Client: The target is glutamate 5-kinase from Eubacteriales: MIRDLIESSKKIVIKIGTNALANDDGTININRVYNLSQQISHLIKEGKQIVIISSGARIAGLATLGKWKLKDDMHYKQALCAIGQVELMNAYRKTFREHDIHIGQLLLNREDFYNYKRTINIGNTLFTLLDEGVIPIIDENDTVSVKEIKTEDNDTLAAYTSKLWNADLLIFLGDTDGIYNKNPKEYTDAKLLEEVENIDELDKMIQTGELDEIGTDDIISKMNAAKTLNDCNTPVIIANGKVENILLKLLEGKAKATVLRDIK

The starting minibinder is: MSLEAREGIAEAVRLVNENIPLPPITVEDVEGFYEDHPEDFWELLNLVRGTDSPRVARNLLQLMRNFVIANKKAREAR

Folding the sequences together gives this model.
Amino acid sequence: MIRDLIESSKKIVIKIGTNALANDDGTININRVYNLSQQISHLIKEGKQIVIISSGARIAGLATLGKWKLKDDMHYKQALCAIGQVELMNAYRKTFREHDIHIGQLLLNREDFYNYKRTINIGNTLFTLLDEGVIPIIDENDTVSVKEIKTEDNDTLAAYTSKLWNADLLIFLGDTDGIYNKNPKEYTDAKLLEEVENIDELDKMIQTGELDEIGTDDIISKMNAAKTLNDCNTPVIIANGKVENILLKLLEGKAKATVLRDIK
Amino acid sequence: MSLEAREGIAEAVRLVNENIPLPPITVEDVEGFYEDHPEDFWELLNLVRGTDSPRVARNLLQLMRNFVIANKKAREAR
Repeated sequence: MIRDLIESSKKIVIKIGTNALANDDGTININRVYNLSQQISHLIKEGKQIVIISSGARIAGLATLGKWKLKDDMHYKQALCAIGQVELMNAYRKTFREHDIHIGQLLLNREDFYNYKRTINIGNTLFTLLDEGVIPIIDENDTVSVKEIKTEDNDTLAAYTSKLWNADLLIFLGDTDGIYNKNPKEYTDAKLLEEVENIDELDKMIQTGELDEIGTDDIISKMNAAKTLNDCNTPVIIANGKVENILLKLLEGKAKATVLRDIK
Repeated sequence: MSLEAREGIAEAVRLVNENIPLPPITVEDVEGFYEDHPEDFWELLNLVRGTDSPRVARNLLQLMRNFVIANKKAREAR
């Protein structure tokens, strides 16, 4: 199932969560960036097109200016994102350059998708980069976003980008193997939901508290993304970005994941 | 409606339906999008006309189809 899904997909959006890039102490793990870049380079050389949605700017900023760790005002958080955006893009640039691949940065907010004119401009930039073999890397433009809590906005950007591009597949790389039927940190008999064939039913169970997956803070935003993409028949994979070679293992059928795809 | 608009709408219908392997859109659907969003229609069609890349053109035509379908749904909801 997952092997065939990835093999048949030509246009793939990959959202890389902060925890997939970070060490336990919160610093950026450059070896994980190298490992992901090598895997993505392999997919591109096999004829796939990839768009990356990357988190981790604030953490990279904290790694650079750790003296701001206790400063929690919004303007310090925005400034840390500005610092960290440079460090994060530099890490991607260095690692992809080893494979003779260039990157192109897009800093977007969800509001950029709310009118046709902005969406056309985003699309034209994105399609031109992809046609030239340049990897687009998208992050939220947090430096100018005053009202937003920045924990889930990149999942929304990933969904909107997938829809704009008519991607064949969206892959979320986070800190869990996928969605479990109960919290695996609390229950030893928790089971991974490998294939979710009724997205609306699962979403109802999560919202009513019948399936309380407290162990993943991101589940609501990922369910919202899956519902958005279900209208255009784009499946969603949730997998653990901390697993070495996770993308290659998924391609070989050797990794745990959740697939969100309604039965048609 | 001007002759230029009529010809642009016909061109958009033809290009989308010939290049996008999804259910076809109609002249009426594209006309509705043009009527509601004429500047966006022309911007997108002109980008299609201006590229010599088949892959960029196909992605732009897919985007036009997405807009036409979304506009049709919005009209039906009113």

Consultant: Every structure and binding outcome here is predicted from a modelled interface, not measured.

Client: What do the binder edits H37→D and L44→F do?

Consultant: H37 rests against the target's Y116, and L44 against its I120. Computed binding goes down sharply, with no reliable bound arrangement. Charge beside the aromatic ring or extra bulk beside I120 could be responsible.

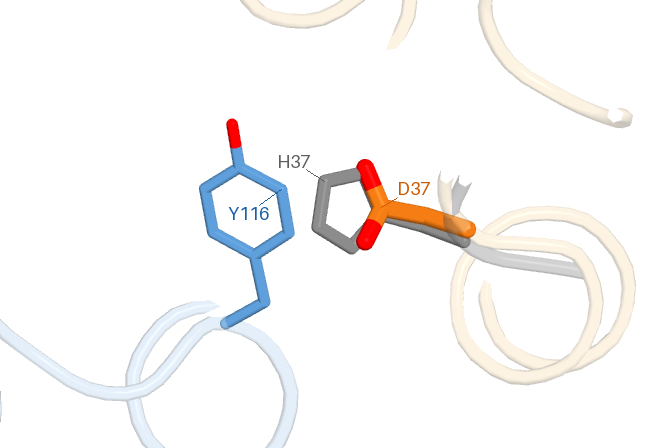
H37→D beside target Y116, with the old side chain gray, the new one orange and the target blue. Here and below, any dashes link polar atoms that lie close in one sampled model; the discussion ignores those that don't recur across predictions.

Client: How about F33→Y with Q62→T?

Consultant: F33 touches target Y116, and Q62 touches target N166. Predicted affinity decreases greatly. The binder cannot be placed with confidence, so contacts offer no explanation.

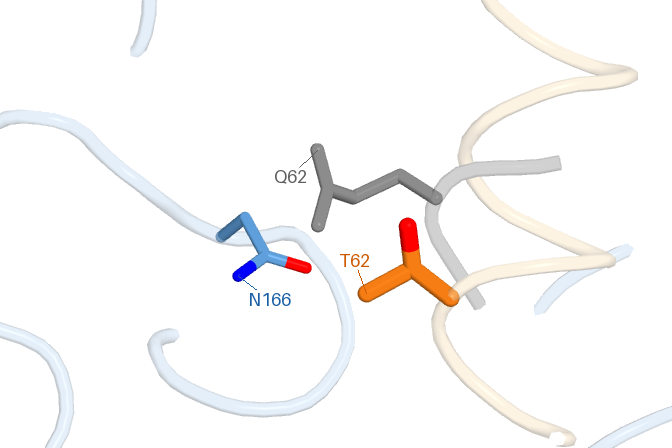
Q62→T near target N166, with the variant overlaid on the earlier design's pose.

Client: And H37→N with W42→I?

Consultant: H37 meets target Y116, while W42, in helix 3, has no lasting target contact. Computed binding is essentially unchanged, so the start remains the current lead. N37 still meets Y116 and I42 finds no steady partner, suggesting that both positions have some latitude.

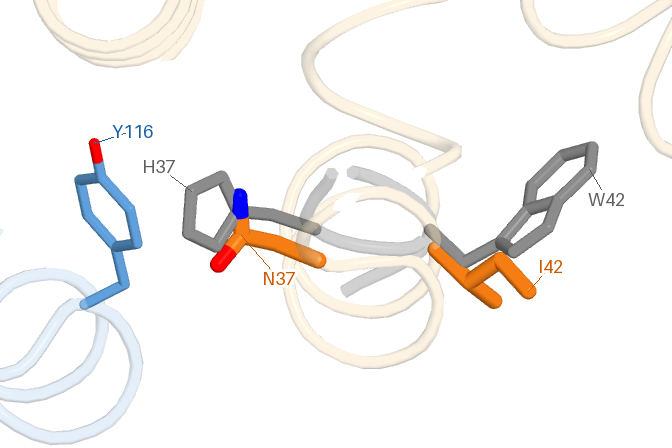
H37→N and W42→I, shown with target Y116.

Client: What does L60→Y do?

Consultant: L60, in helix 4, lies against target F127. This round brings a large decrease in predicted affinity. Y60 keeps that contact and hydrogen-bonds to target N124, while binder K73 gains a salt bridge to target D231. However, binder L47 and V56 lose their contacts with N124 and F127, respectively. The larger ring may disturb its neighbours in this setting.

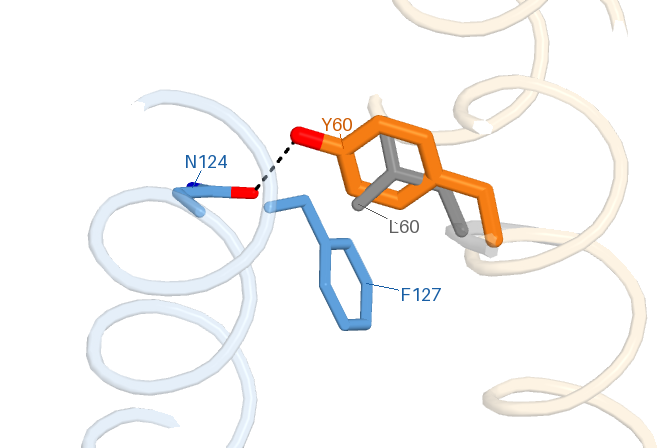
L60→Y beside target N124 and F127.

Client: What about F67→L?

Consultant: F67, in helix 4, sits against target Y116, T119 and I120. Computed binding goes up, making this the current lead. L67 retains Y116 and I120, and binder L63 now reaches I120 too. A smaller hydrophobic side chain may let the helix settle more snugly.

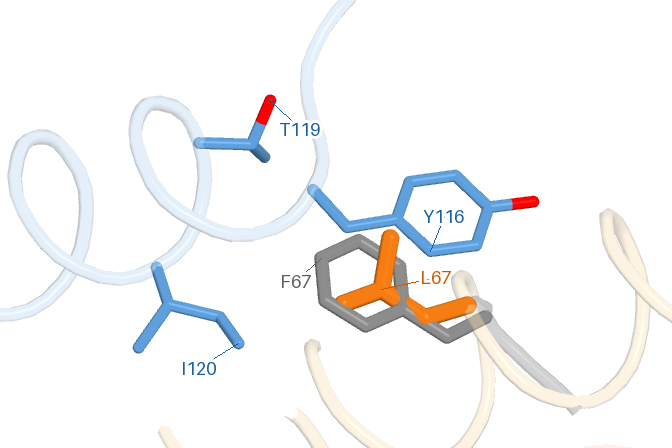
F67→L beside target Y116, T119 and I120.

Client: And E43→Q with L67→W?

Consultant: Both old residues touch target I120, and L67 also touches Y116. Predicted affinity decreases steeply, and no dependable pose emerges. Tryptophan may be too large here, though removing the charge of E43 could also matter.

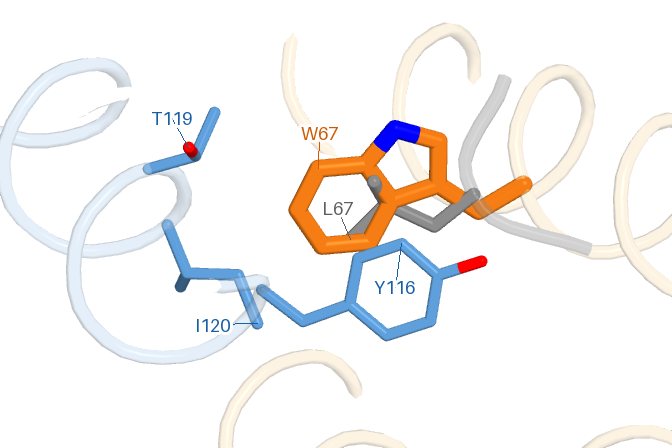
L67→W beside target Y116, T119 and I120.

Client: How do L47→N and N59→D fare?

Consultant: L47, in helix 3, leans on target N124. N59, in helix 4, hydrogen-bonds to target K11 and touches F127. Predicted affinity increases, and both edits enter the current lead. D59 forms a salt bridge with K11 while keeping F127. Binder N47 and E43 hydrogen-bond to N124, although binder N66 loses its bond to target N166. Better matching of charges and polar groups is a plausible cause, but neither edit can take the credit alone.

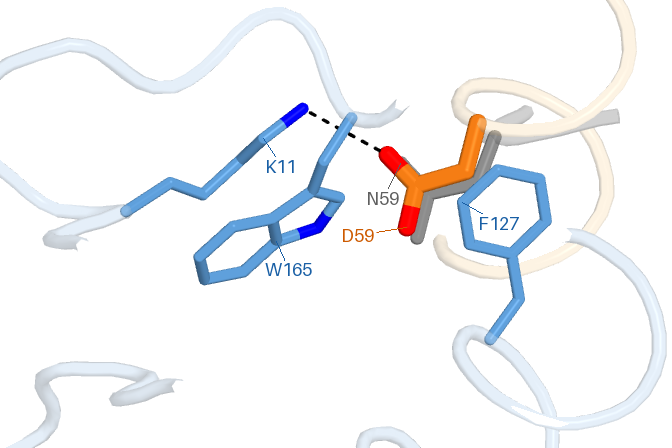
N59→D among target K11, F127 and W165.

Client: What happens with F33→L?

Consultant: F33 contacts target Y116 from helix 2. Computed binding holds about level, and the current lead keeps F33. Leucine touches the same tyrosine, so an aromatic ring seems unnecessary for this contact.

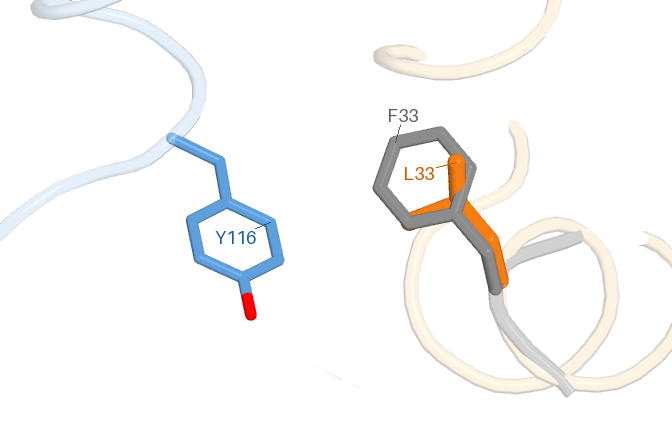
F33→L beside target Y116.

Client: And N66→I?

Consultant: N66, in helix 4, hydrogen-bonds to the backbone of target K163. Here computed binding goes down. I66 lies against target K163 and L164, but its side chain cannot hydrogen-bond, which probably leaves a backbone group without a partner.

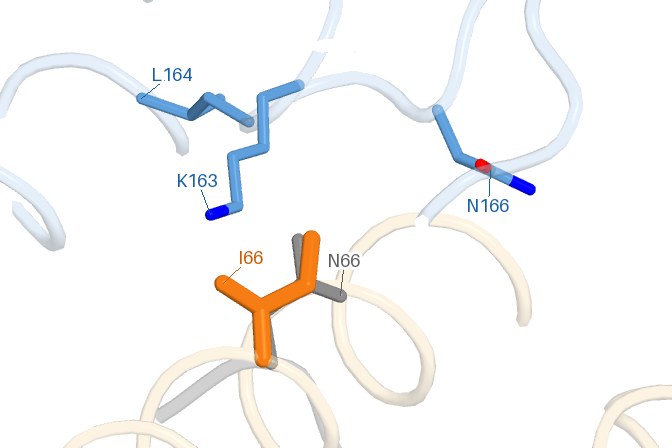
N66→I near target K163, L164 and N166.

Client: What about E43→W with R55→N?

Consultant: E43 forms a salt bridge with target K117, touches I120 and hydrogen-bonds to N124. R55 forms a salt bridge with target D131. Predicted affinity decreases by a wide margin. W43 touches I120 and hydrogen-bonds to target N121, while N55 hydrogen-bonds to D131. Losing both salt bridges likely hurts, and the bonds from binder N47 to N124 and binder Q62 to target K11 also disappear.

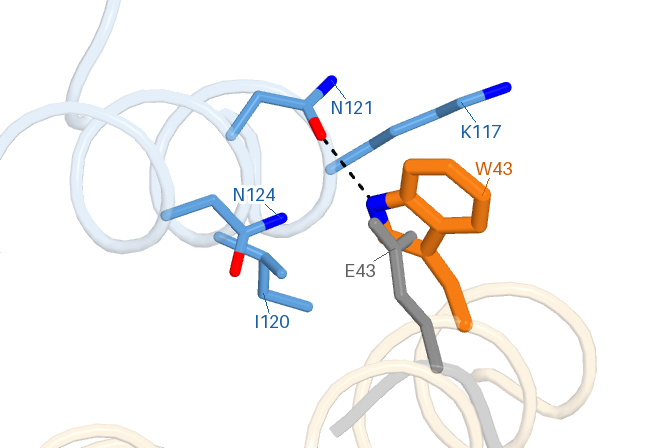
E43→W among target K117, I120, N121 and N124.

Client: How does D40→Y compare?

Consultant: D40, in helix 3, touches target I120. Computed binding goes down. Y40 spreads across target Y116, K117 and I120, but binder E43 loses its bond to target N124, and binder Q62 switches its hydrogen bond from target K11 to N166. These shifts may outweigh the added packing.

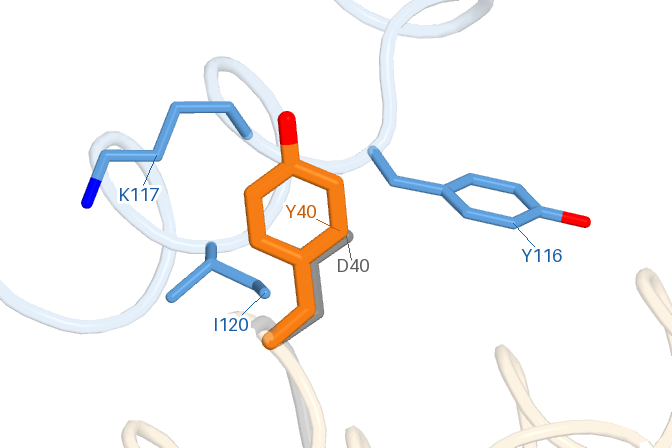
D40→Y beside target Y116, K117 and I120.

Client: And L60→Y together with Q62→G?

Consultant: L60 rests on target F127, while Q62 hydrogen-bonds to target K11 and touches N166. Predicted affinity increases, and the pair joins the current lead. Y60 again touches F127 and bonds to target N124, and the backbone of G62 bonds to N166. Binder L22 reaches target C232 and N233, and binder K73 pairs with target D231. Binder N47 loses its bond to N124, and V56 its contact with F127.

Tyrosine alone fared poorly in round four, so removing the side chain at 62 may help accommodate it. The lead also differs at 47, 59 and 67 by now, so glycine's role is not isolated.

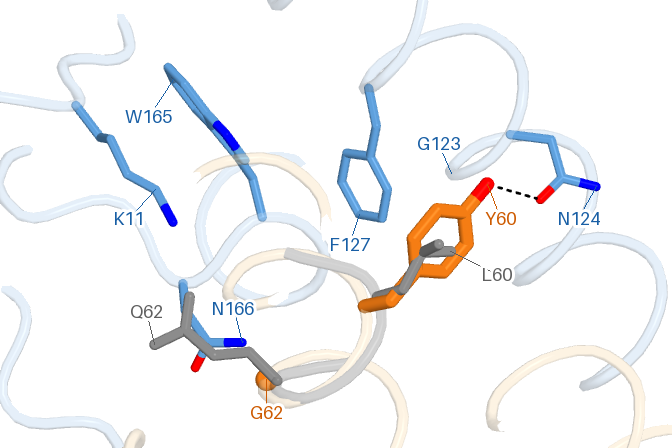
L60→Y and Q62→G with target residues including K11, N124, F127 and N166.

Client: What do D40→F and L67→F give?

Consultant: D40 touches target I120, and L67 touches both Y116 and I120. Computed binding barely moves, so neither edit is kept. F40 covers target Y116, K117 and I120, and F67 adds T119. Meanwhile, binder F33 and A70 lose Y116, and binder E43 loses its bond to target N124. Gains and losses may cancel.

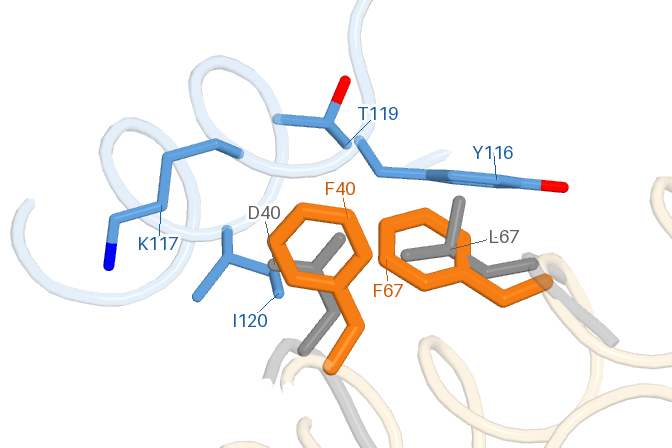
L67→F and D40→F beside target Y116, K117, T119 and I120.

Client: And D59→M with Y60→V?

Consultant: D59 pairs with target K11, Y60 bonds to target N124, and both touch F127. Predicted affinity decreases drastically, leaving no trustworthy pose. Neither replacement can supply those polar interactions, which may explain the drop.

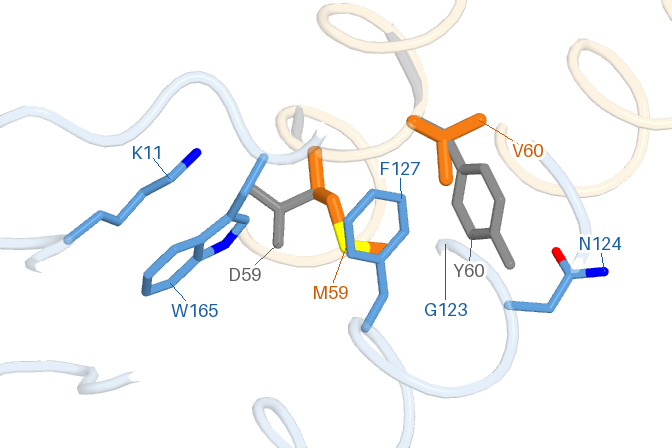
D59→M and Y60→V near target K11, N124 and F127, with the variant overlaid on the earlier design's pose.

Client: Which design ranks highest overall?

Consultant: The lead from round twelve, carrying L47→N, N59→D, L60→Y, Q62→G and F67→L. Its predicted affinity is far above that of the start, and its interface is modelled with confidence.

Its sequence is: MSLEAREGIAEAVRLVNENIPLPPITVEDVEGFYEDHPEDFWELLNNVRGTDSPRVARDYLGLMRNLVIANKKAREAR

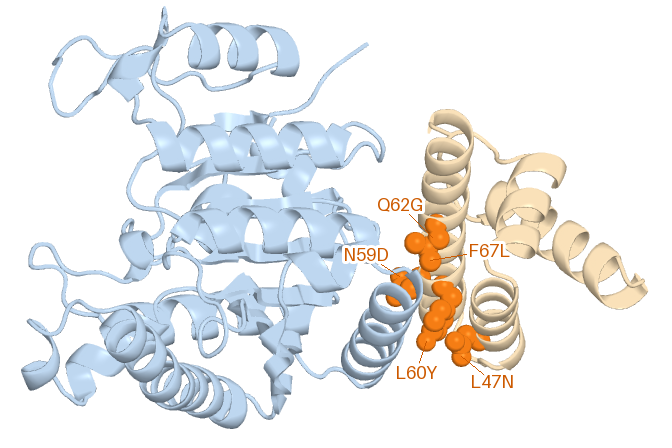
The final complex, with the target pale blue, the binder pale orange and side chains that differ from the start as orange spheres.

Client: What does this target want from a binder?

Consultant: The predictions favor hydrophobic cover on target Y116, I120 and F127, supplied by leucines at binder positions 44, 63 and 67, with phenylalanine or leucine at 33. Around that patch, they favor complementary charges: binder E43, D59 and K73 facing target K117, K11 and D231. Position 66 is best served by a hydrogen-bond donor for the target's K163 backbone. Tyrosine at 60 engages target N124 and F127, but is favored only in the setting that includes G62 and the other retained edits.

The predictions argue against isoleucine at 66, tyrosine at 40, and the paired edits that remove the charge at 43 or 59. Extra bulk can add contacts while costing others nearby, so judge each side chain together with its neighbours.